Biochemist: The target is a tail fiber assembly protein, with this sequence: MKQIYKYDNEMNYVPYGNMIINDGDNIPEGYTDIPPVNPDGSGMYKPVFDKDKSVWRETATQEYIDSLQPPPPEPSELDILSEKVADIYYMIAIGG

The starting design is an 82-residue minibinder: SGMEIEEVAFRKGNYLIFVTIFIFEDEEDGEKKMRLVGDLFRKDKNGIYEELPFRIPRYAPYSEEVRNAFLQLALEILLQYQ

The two are predicted to dock like this:
């Protein structure tokens, strides 16, 4: 199985619009199997898909990035996640 | 280019967490690094996994121990869903 990434009519990435398909399935219109990440592995703030080259491009300006704080995490899910993450990282630090 | 991608999926009931690991060489220090992302999906009434608004990003020097710990975290998060 593989994840496919959604873009809208303006080629902008649609957050949380992704799907899972089986390997060998046809990719539906409006999706790509190319992840919206920069070549250095960093995520993109405002990904735009280039259909001709089959790549995502970061189109966020520095002003746009500066106007964002990291999105506030959802409190209840983050609280649970932080406890699990801390336990896992602690085990890594003492298990080395 | 030069980036390796590893993918791992965990399923429980109608939920799935899809882990993508991007492995690359950091241009600033020449060190091997990884970015790990866990994305959450729920199977709808038609059997299609659709993404939920939940994501775990992590960035770290490459380490099998940290990689495996992230996979364990993803699995433990999945266990909280019904």
């Amino acid at each position: 199985m593989k994840q496919i990434y959604k873009y809208d009519n303006e080629m902008n990435y649609v957050p949380y619009g992704n799907m899972i398909i089986n390997d060998g399935d046809n990719i539906p219109e409006g999706y790509t199997d190319i992840p919206p990440v920069n070549p250095d592995g960093s995520g993109m703030y405002k990904p735009v898909f280039d259909k001709d080259k089959s790549v995502w491009r970061e189109t966020a300006t520095q002003e746009y990035i500066d106007s964002l704080q990291p999105p506030p995490p959802e409190p209840s899910e983050l609280d649970i996640l932080s406890e699990k993450v801390a336990d896992i990282y602690y085990m890594i630090a003492i298990g080395g | 280019s030069g980036m390796e991608i590893e993918e791992v999926a965990f399923r429980k009931g109608n939920y799935l967490i899809f882990v993508t690991i991007f492995i690359f060489e950091d241009e600033e220090d020449g060190e091997k690094k990884m970015r790990l992302v866990g994305d959450l999906f729920r199977k709808d009434k038609n059997g299609i996994y659709e993404e939920l608004p939940f994501r775990i990003p992590r960035y770290a020097p490459y380490s099998e121990e940290v990689r495996n710990a992230f996979l364990q975290l993803a699995l433990e998060i999945l266990l909280q869903y019904q």

Structural biologist: All the structures and binding outcomes we discuss are computed predictions, and none is a measurement.

Biochemist: What do D39K, I56F and L73V do to the starting binder?

Structural biologist: Together they are predicted to be very harmful, leaving no reliable binding pose. Binder Asp39 originally hydrogen-bonds to target Gln3, and the longer, positive lysine may not reproduce that bond. Valine shortens the binder's helical Leu73, which rests on target Leu81 and Val85, while binder Ile56 has no steady contact. The starting design remains the parent, the best design so far.

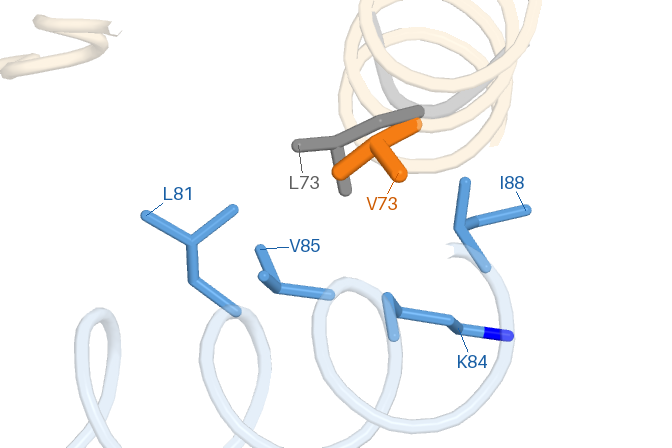
L73V is overlaid on the parent's pose, with the old side chain gray, the new one orange, and target Leu81, Lys84, Val85 and Ile88 blue. Only one of the repeated predictions is pictured each time, with dashes for its possible hydrogen bonds; a bond that most other predictions lack is treated as absent in the text.

Biochemist: How about M3A with L16D?

Structural biologist: That pair is expected to hurt badly, and the variant cannot be placed with confidence. Leu16, on the binder's second strand, lies against target Met1 and Ile20, so aspartate probably puts a charge into a greasy contact. Binder Met3 only grazes the target, making it the weaker suspect.

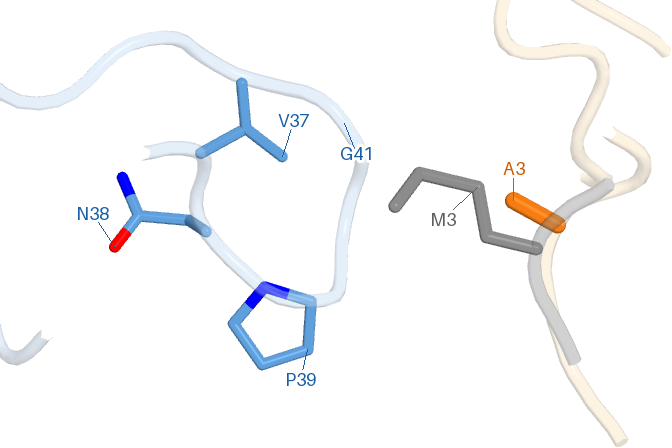
M3A is overlaid on the parent's pose beside target Val37, Asn38, Pro39 and Gly41.

Biochemist: And F18Y with E51L?

Structural biologist: They are predicted to impair binding severely, with no dependable pose. Glu51, on the binder's fourth strand, hydrogen-bonds to target Asn18 and the backbone of Gly17 and Asn18, which a leucine side chain cannot do. Tyrosine also adds a hydroxyl where binder Phe18 meets target Met1, Lys2, Gln3 and Ile20.

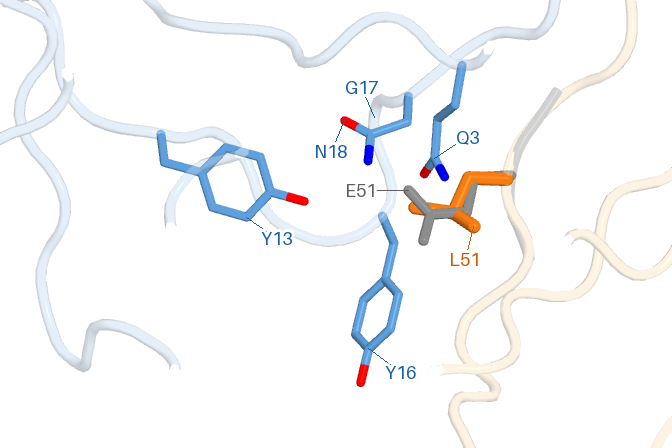
E51L is superimposed on the parent's pose near target Tyr16, Gly17 and Asn18.

Biochemist: What happens with R11Y, D39K and E51I?

Structural biologist: This variant is expected to hurt greatly, and its placement is uncertain. Isoleucine cannot make binder Glu51's side-chain hydrogen bonds, lysine reverses the charge facing target Gln3, and tyrosine replaces the arginine lying against target Met1. Any of the three could contribute.

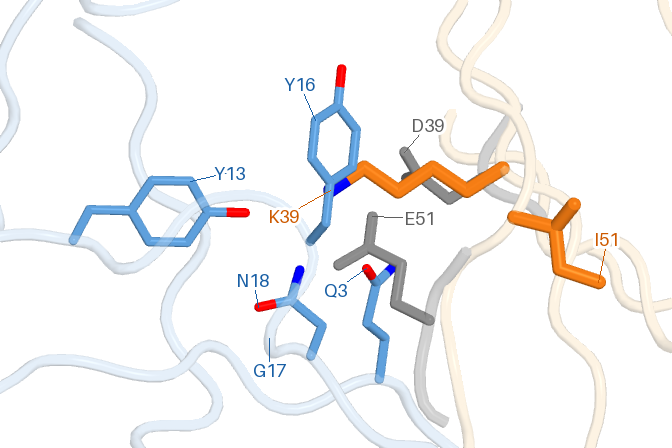
E51I and D39K are laid onto the parent's pose near target Gln3, Tyr16, Gly17 and Asn18.

Biochemist: What about F22G, F24H and F54M?

Structural biologist: The set is predicted to be very harmful, and no convincing complex emerges. On the binder's second strand, Phe22 covers target Pro35 and Val37, and Phe24 covers target Asp40 and Gly41. Glycine removes one ring and histidine makes the other smaller and more polar, probably undoing that packing. Binder Phe54 only brushes target Tyr16.

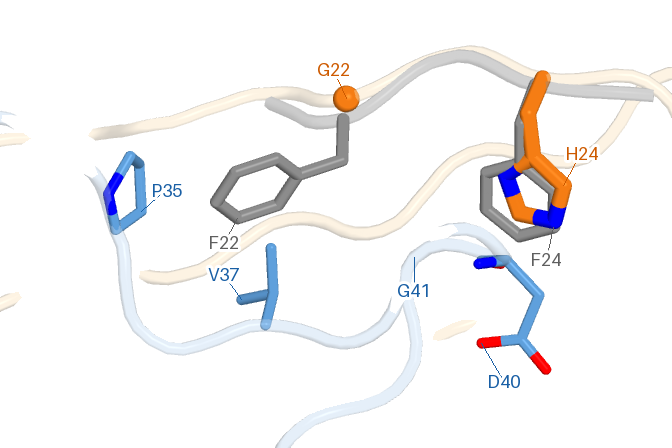
F24H and F22G are overlaid on the parent's pose by target Pro35, Val37, Asp40 and Gly41.

Biochemist: How do R35K, R58M and E76R fare?

Structural biologist: They are predicted to impair binding sharply. Arg35, on the binder's third strand, hydrogen-bonds to the backbone of target Gly41 and lies along Gly41 and Ser42. Lysine keeps the charge but merely skims that loop, suggesting that hydrogen-bond geometry matters more than charge. Binder positions 58 and 76 make little or no contact before or after.

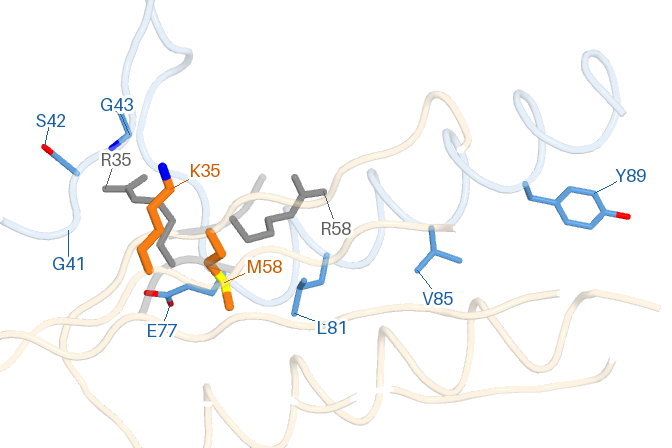
R35K and R58M are shown with target residues including Gly41, Ser42, Gly43 and Leu81.

Biochemist: And R35H, E51Q and Y81F?

Structural biologist: These are predicted to be helpful, and the variant becomes the parent. Binder Tyr81 has no steady contact, whereas the more hydrophobic phenylalanine settles against target Glu77 and Leu81. Binder His35 keeps the bond to target Gly41, and binder Gln51 still bonds to the backbone of target Gly17 and Asn18, though other bonds to Asn18 drop out. The pose shifts: binder Tyr59 gains a hydrogen bond to target Gly43, while binder Tyr49 loses its backbone bond to target Ile20. No single substitution can take the credit.

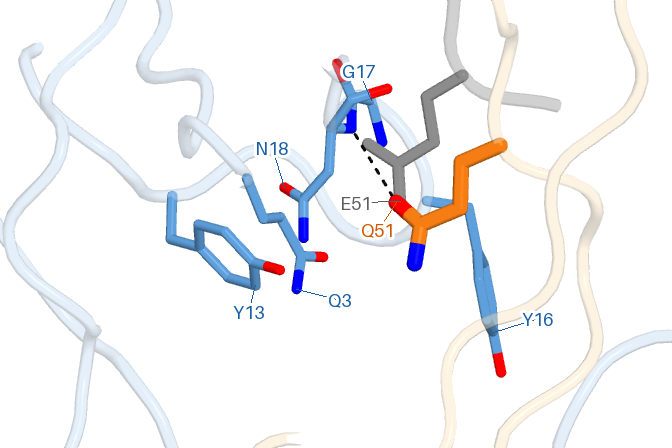
E51Q is shown with target Gln3, Tyr13, Tyr16, Gly17 and Asn18.

Biochemist: What do Q51S and A69F do on that parent?

Structural biologist: They are expected to hurt. Binder Ser51 still touches target Tyr16 and Asn18 and pairs backbones with Asn18, but it seems too short for glutamine's side-chain bonds to that loop. In the binder's helix, Phe69 meets target Ile92 just as alanine does, gaining no new partner for its bulk.

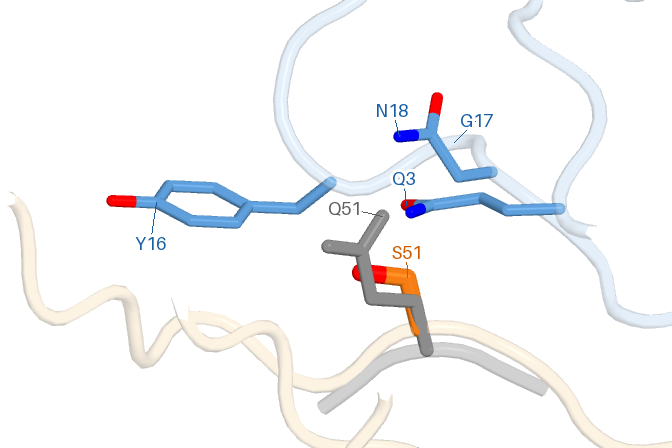
Q51S appears beside target Gln3, Tyr16, Gly17 and Asn18.

Biochemist: How about M3P and E50L?

Structural biologist: This pair is predicted to improve binding, and both are carried forward. In a binder loop, Pro3 sits against target Asp40 and Gly41, where methionine makes only glancing contact; its rigid ring may steady the loop. Binder Leu50 finds a hydrophobic partner in target Met19, which glutamate does not engage. Next door, binder Tyr49 regains its backbone bond to target Ile20.

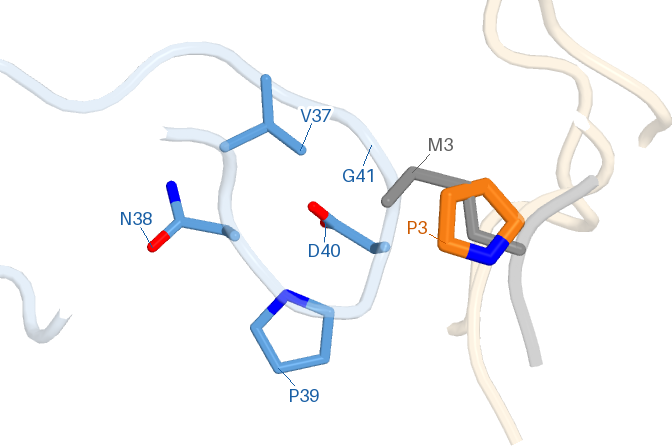
M3P is shown with target Val37, Asn38, Pro39, Asp40 and Gly41.

Biochemist: And P3S with L73I?

Structural biologist: The combination is predicted to be harmful. Binder Ser3 gives up proline's contacts and scarcely reaches target Pro39. At binder position 73, isoleucine branches closer to the backbone than leucine, and its contacts move from target Ile88 and Tyr89 to Tyr89 and Ile92. A looser loop or a poorer helix fit could be responsible.

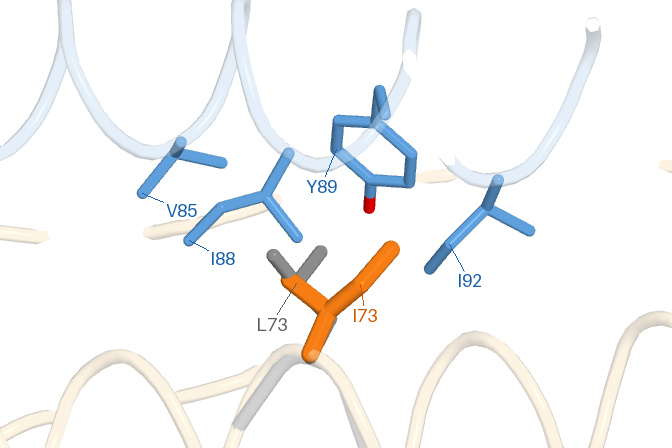
L73I is shown among target Val85, Ile88, Tyr89 and Ile92.

Biochemist: What comes of F22V and Q51Y?

Structural biologist: They are expected to hurt severely, with no trustworthy pose. Valine is hydrophobic but probably too small to span target Pro35, Val37 and Gly41 as binder Phe22 does. In this parent, binder Gln51 bonds to the backbone of target Tyr16, Gly17 and Asn18, an arrangement that a bulky tyrosine is unlikely to match.

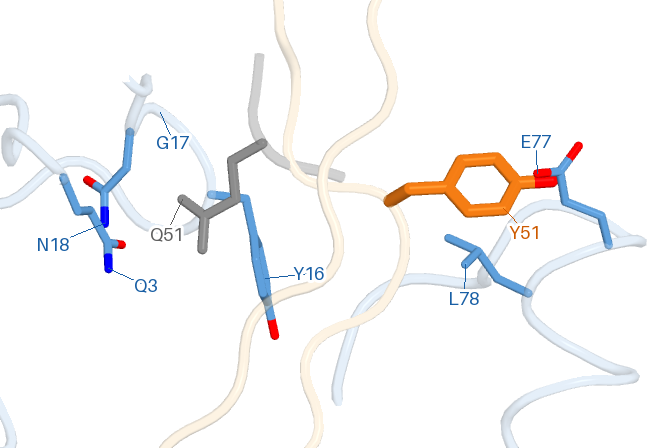
Q51Y is overlaid on the parent's pose near target Tyr16, Gly17, Asn18, Glu77 and Leu78.

Biochemist: What about F24Y and Q51R?

Structural biologist: These are predicted to be very harmful, and the binder's position is unresolved. Arginine can donate hydrogen bonds, but its length and positive charge may not suit the target loop around Asn18. Tyrosine adds a hydroxyl where binder Phe24 touches target Asp40, and the two effects cannot be separated.

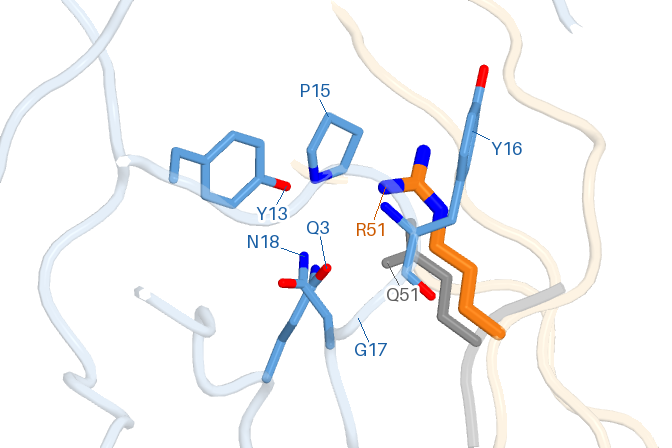
Q51R is laid onto the parent's pose beside target Pro15, Tyr16, Gly17 and Asn18.

Biochemist: And Q51Y paired with F70N?

Structural biologist: The variant is predicted to impair binding greatly, again without a credible pose. Both variants carrying Q51Y fare this way, which points toward the loss of glutamine's hydrogen bonds. Still, although binder Phe70 hardly touches target Tyr89, asparagine there could weaken the binder's own helix.

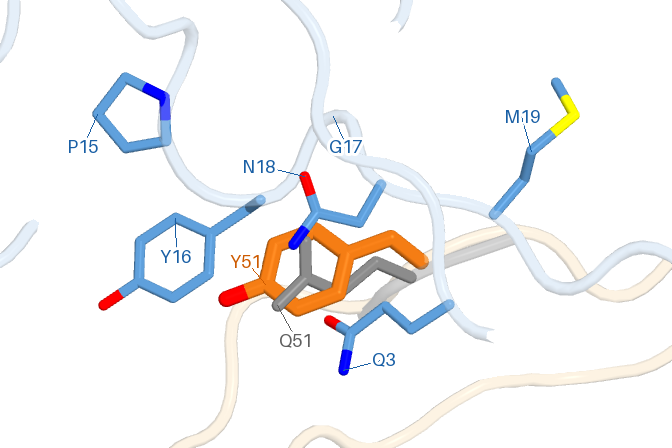
Q51Y is superimposed on the parent's pose near target Tyr16, Gly17, Asn18 and Met19.

Biochemist: How do F22Q and Y59F turn out?

Structural biologist: They are expected to hurt a great deal. Binder Gln22 keeps contact with target Gly41 but loses Pro35 and Val37, consistent with that patch preferring a large hydrophobic ring. Without its hydroxyl, binder residue 59 loses the bond to target Gly43 and its contact with Ser42. Binder Asp39 also stops packing against target Gln3.

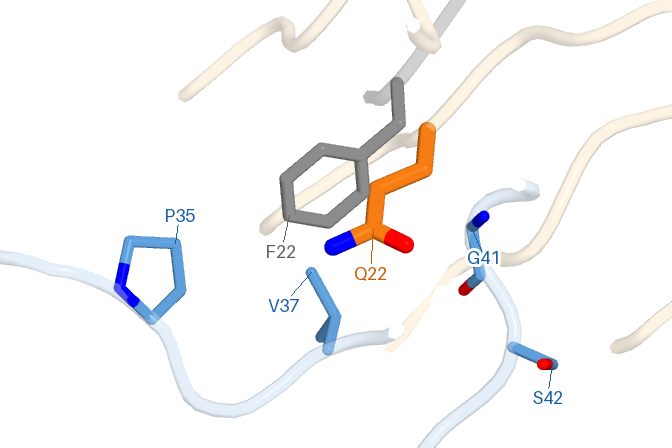
F22Q is shown with target Pro35, Val37, Gly41 and Ser42.

Biochemist: What about H35N and S63D?

Structural biologist: They are expected to help, and this variant becomes the parent. The compact amide of binder Asn35 preserves the hydrogen bond to target Gly41, and binder Phe24 now reaches target Ser42 in place of histidine. Binder Tyr59 loses its hold on target Ser42 and Gly43, so those contacts appear dispensable. Binder position 63 has no steady contact either way, and the contacts do not clearly explain the gain.

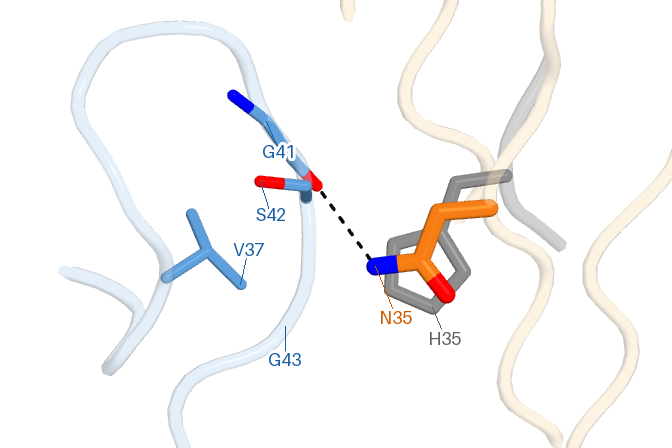
H35N appears beside target Val37, Gly41, Ser42 and Gly43.

Biochemist: And F18Y with I77G?

Structural biologist: That pair is predicted to impair binding. Binder Tyr18 retains phenylalanine's contacts with target Lys2, Gln3 and Ile20, so suspicion falls more on the glycine. It removes binder Ile77's packing against target Val85 and Ile88 and may loosen the helix. The pose shifts, and new contacts with target Ser82 and Tyr89 apparently do not compensate.

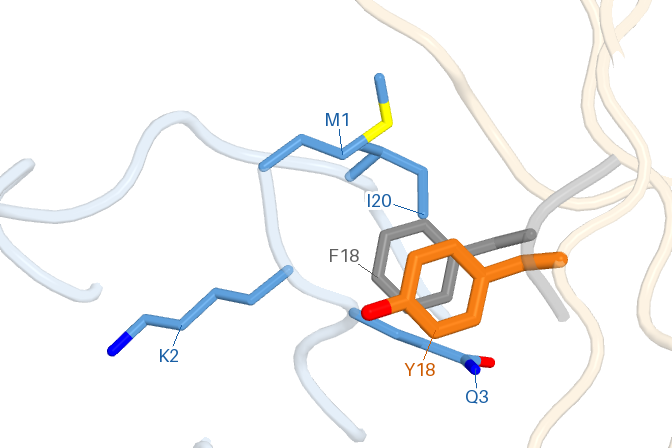
F18Y is shown with target Met1, Lys2, Gln3 and Ile20.

Biochemist: What do P3I and N35H do?

Structural biologist: They are predicted to be harmful. Binder Ile3 touches target Pro39 instead of Asp40 and Gly41. Binder His35 keeps the bond to target Gly41, and binder Tyr59 recovers its contacts, but the binder's Phe22 and Phe24 lose target Gly41 and Ser42, respectively. Binder Gln51 also loses its bond to target Tyr16. This fits a preference for proline and asparagine, without isolating either.

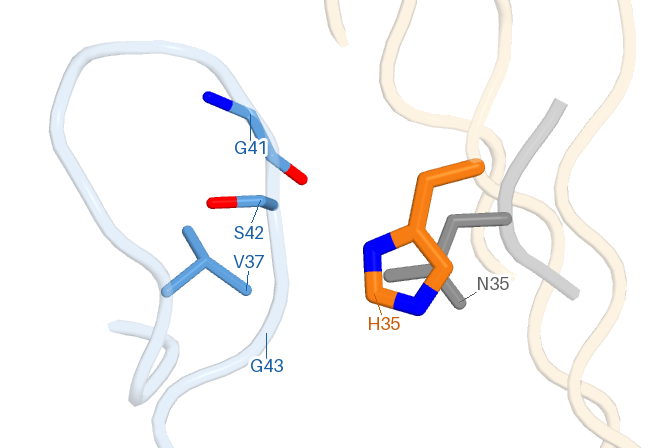
N35H is shown near target Val37, Gly41, Ser42 and Gly43.

Biochemist: Which design is best overall?

Structural biologist: The one carrying M3P, R35N, E50L, E51Q, S63D and Y81F. It is predicted to bind far better than the starting design, with a confidently modelled interface. Its sequence is: SGPEIEEVAFRKGNYLIFVTIFIFEDEEDGEKKMNLVGDLFRKDKNGIYLQLPFRIPRYAPYDEEVRNAFLQLALEILLQFQ

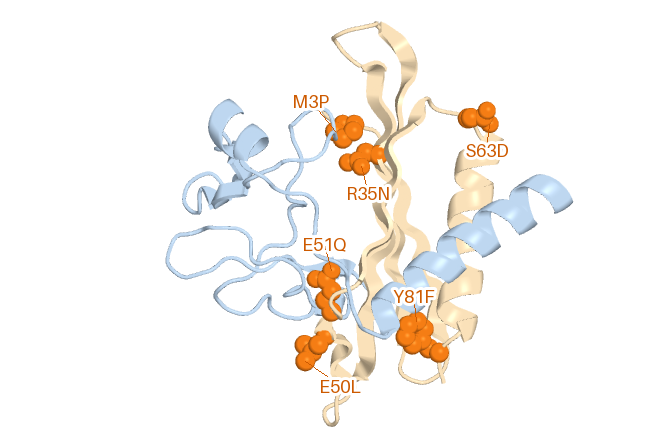
The final complex shows the target in pale blue and the binder in pale orange, with side chains that differ from the start as orange spheres.

Biochemist: So what does this target want from a binder?

Structural biologist: The predictions favor covering three regions, though every substitution comes with others, so individual preferences are inferences. Near the target's N-terminus, they favor hydrophobic binder residues Leu16, Phe18, Phe41, Tyr49 and Leu50 around target Met19 and Ile20. Alongside these, binder Asp39 hydrogen-bonds to target Gln3, and binder Gln51 to the backbone of target Tyr16 through Asn18.

At the target loop from Pro35 to Ser42, they favor phenylalanines at binder positions 22 and 24, proline at 3, and a side chain at 35, such as asparagine, that bonds to the backbone of target Gly41. Against the target's helical Leu81, Val85, Ile88 and Tyr89, they favor the binder's hydrophobic Leu73, Ile77 and Phe81.

In the binder, the predictions argue against a negative charge at 16, lysine at 35 or 39, smaller side chains at 22, 73 or 77, and hydrophobic, aromatic, positive or very short side chains at 51.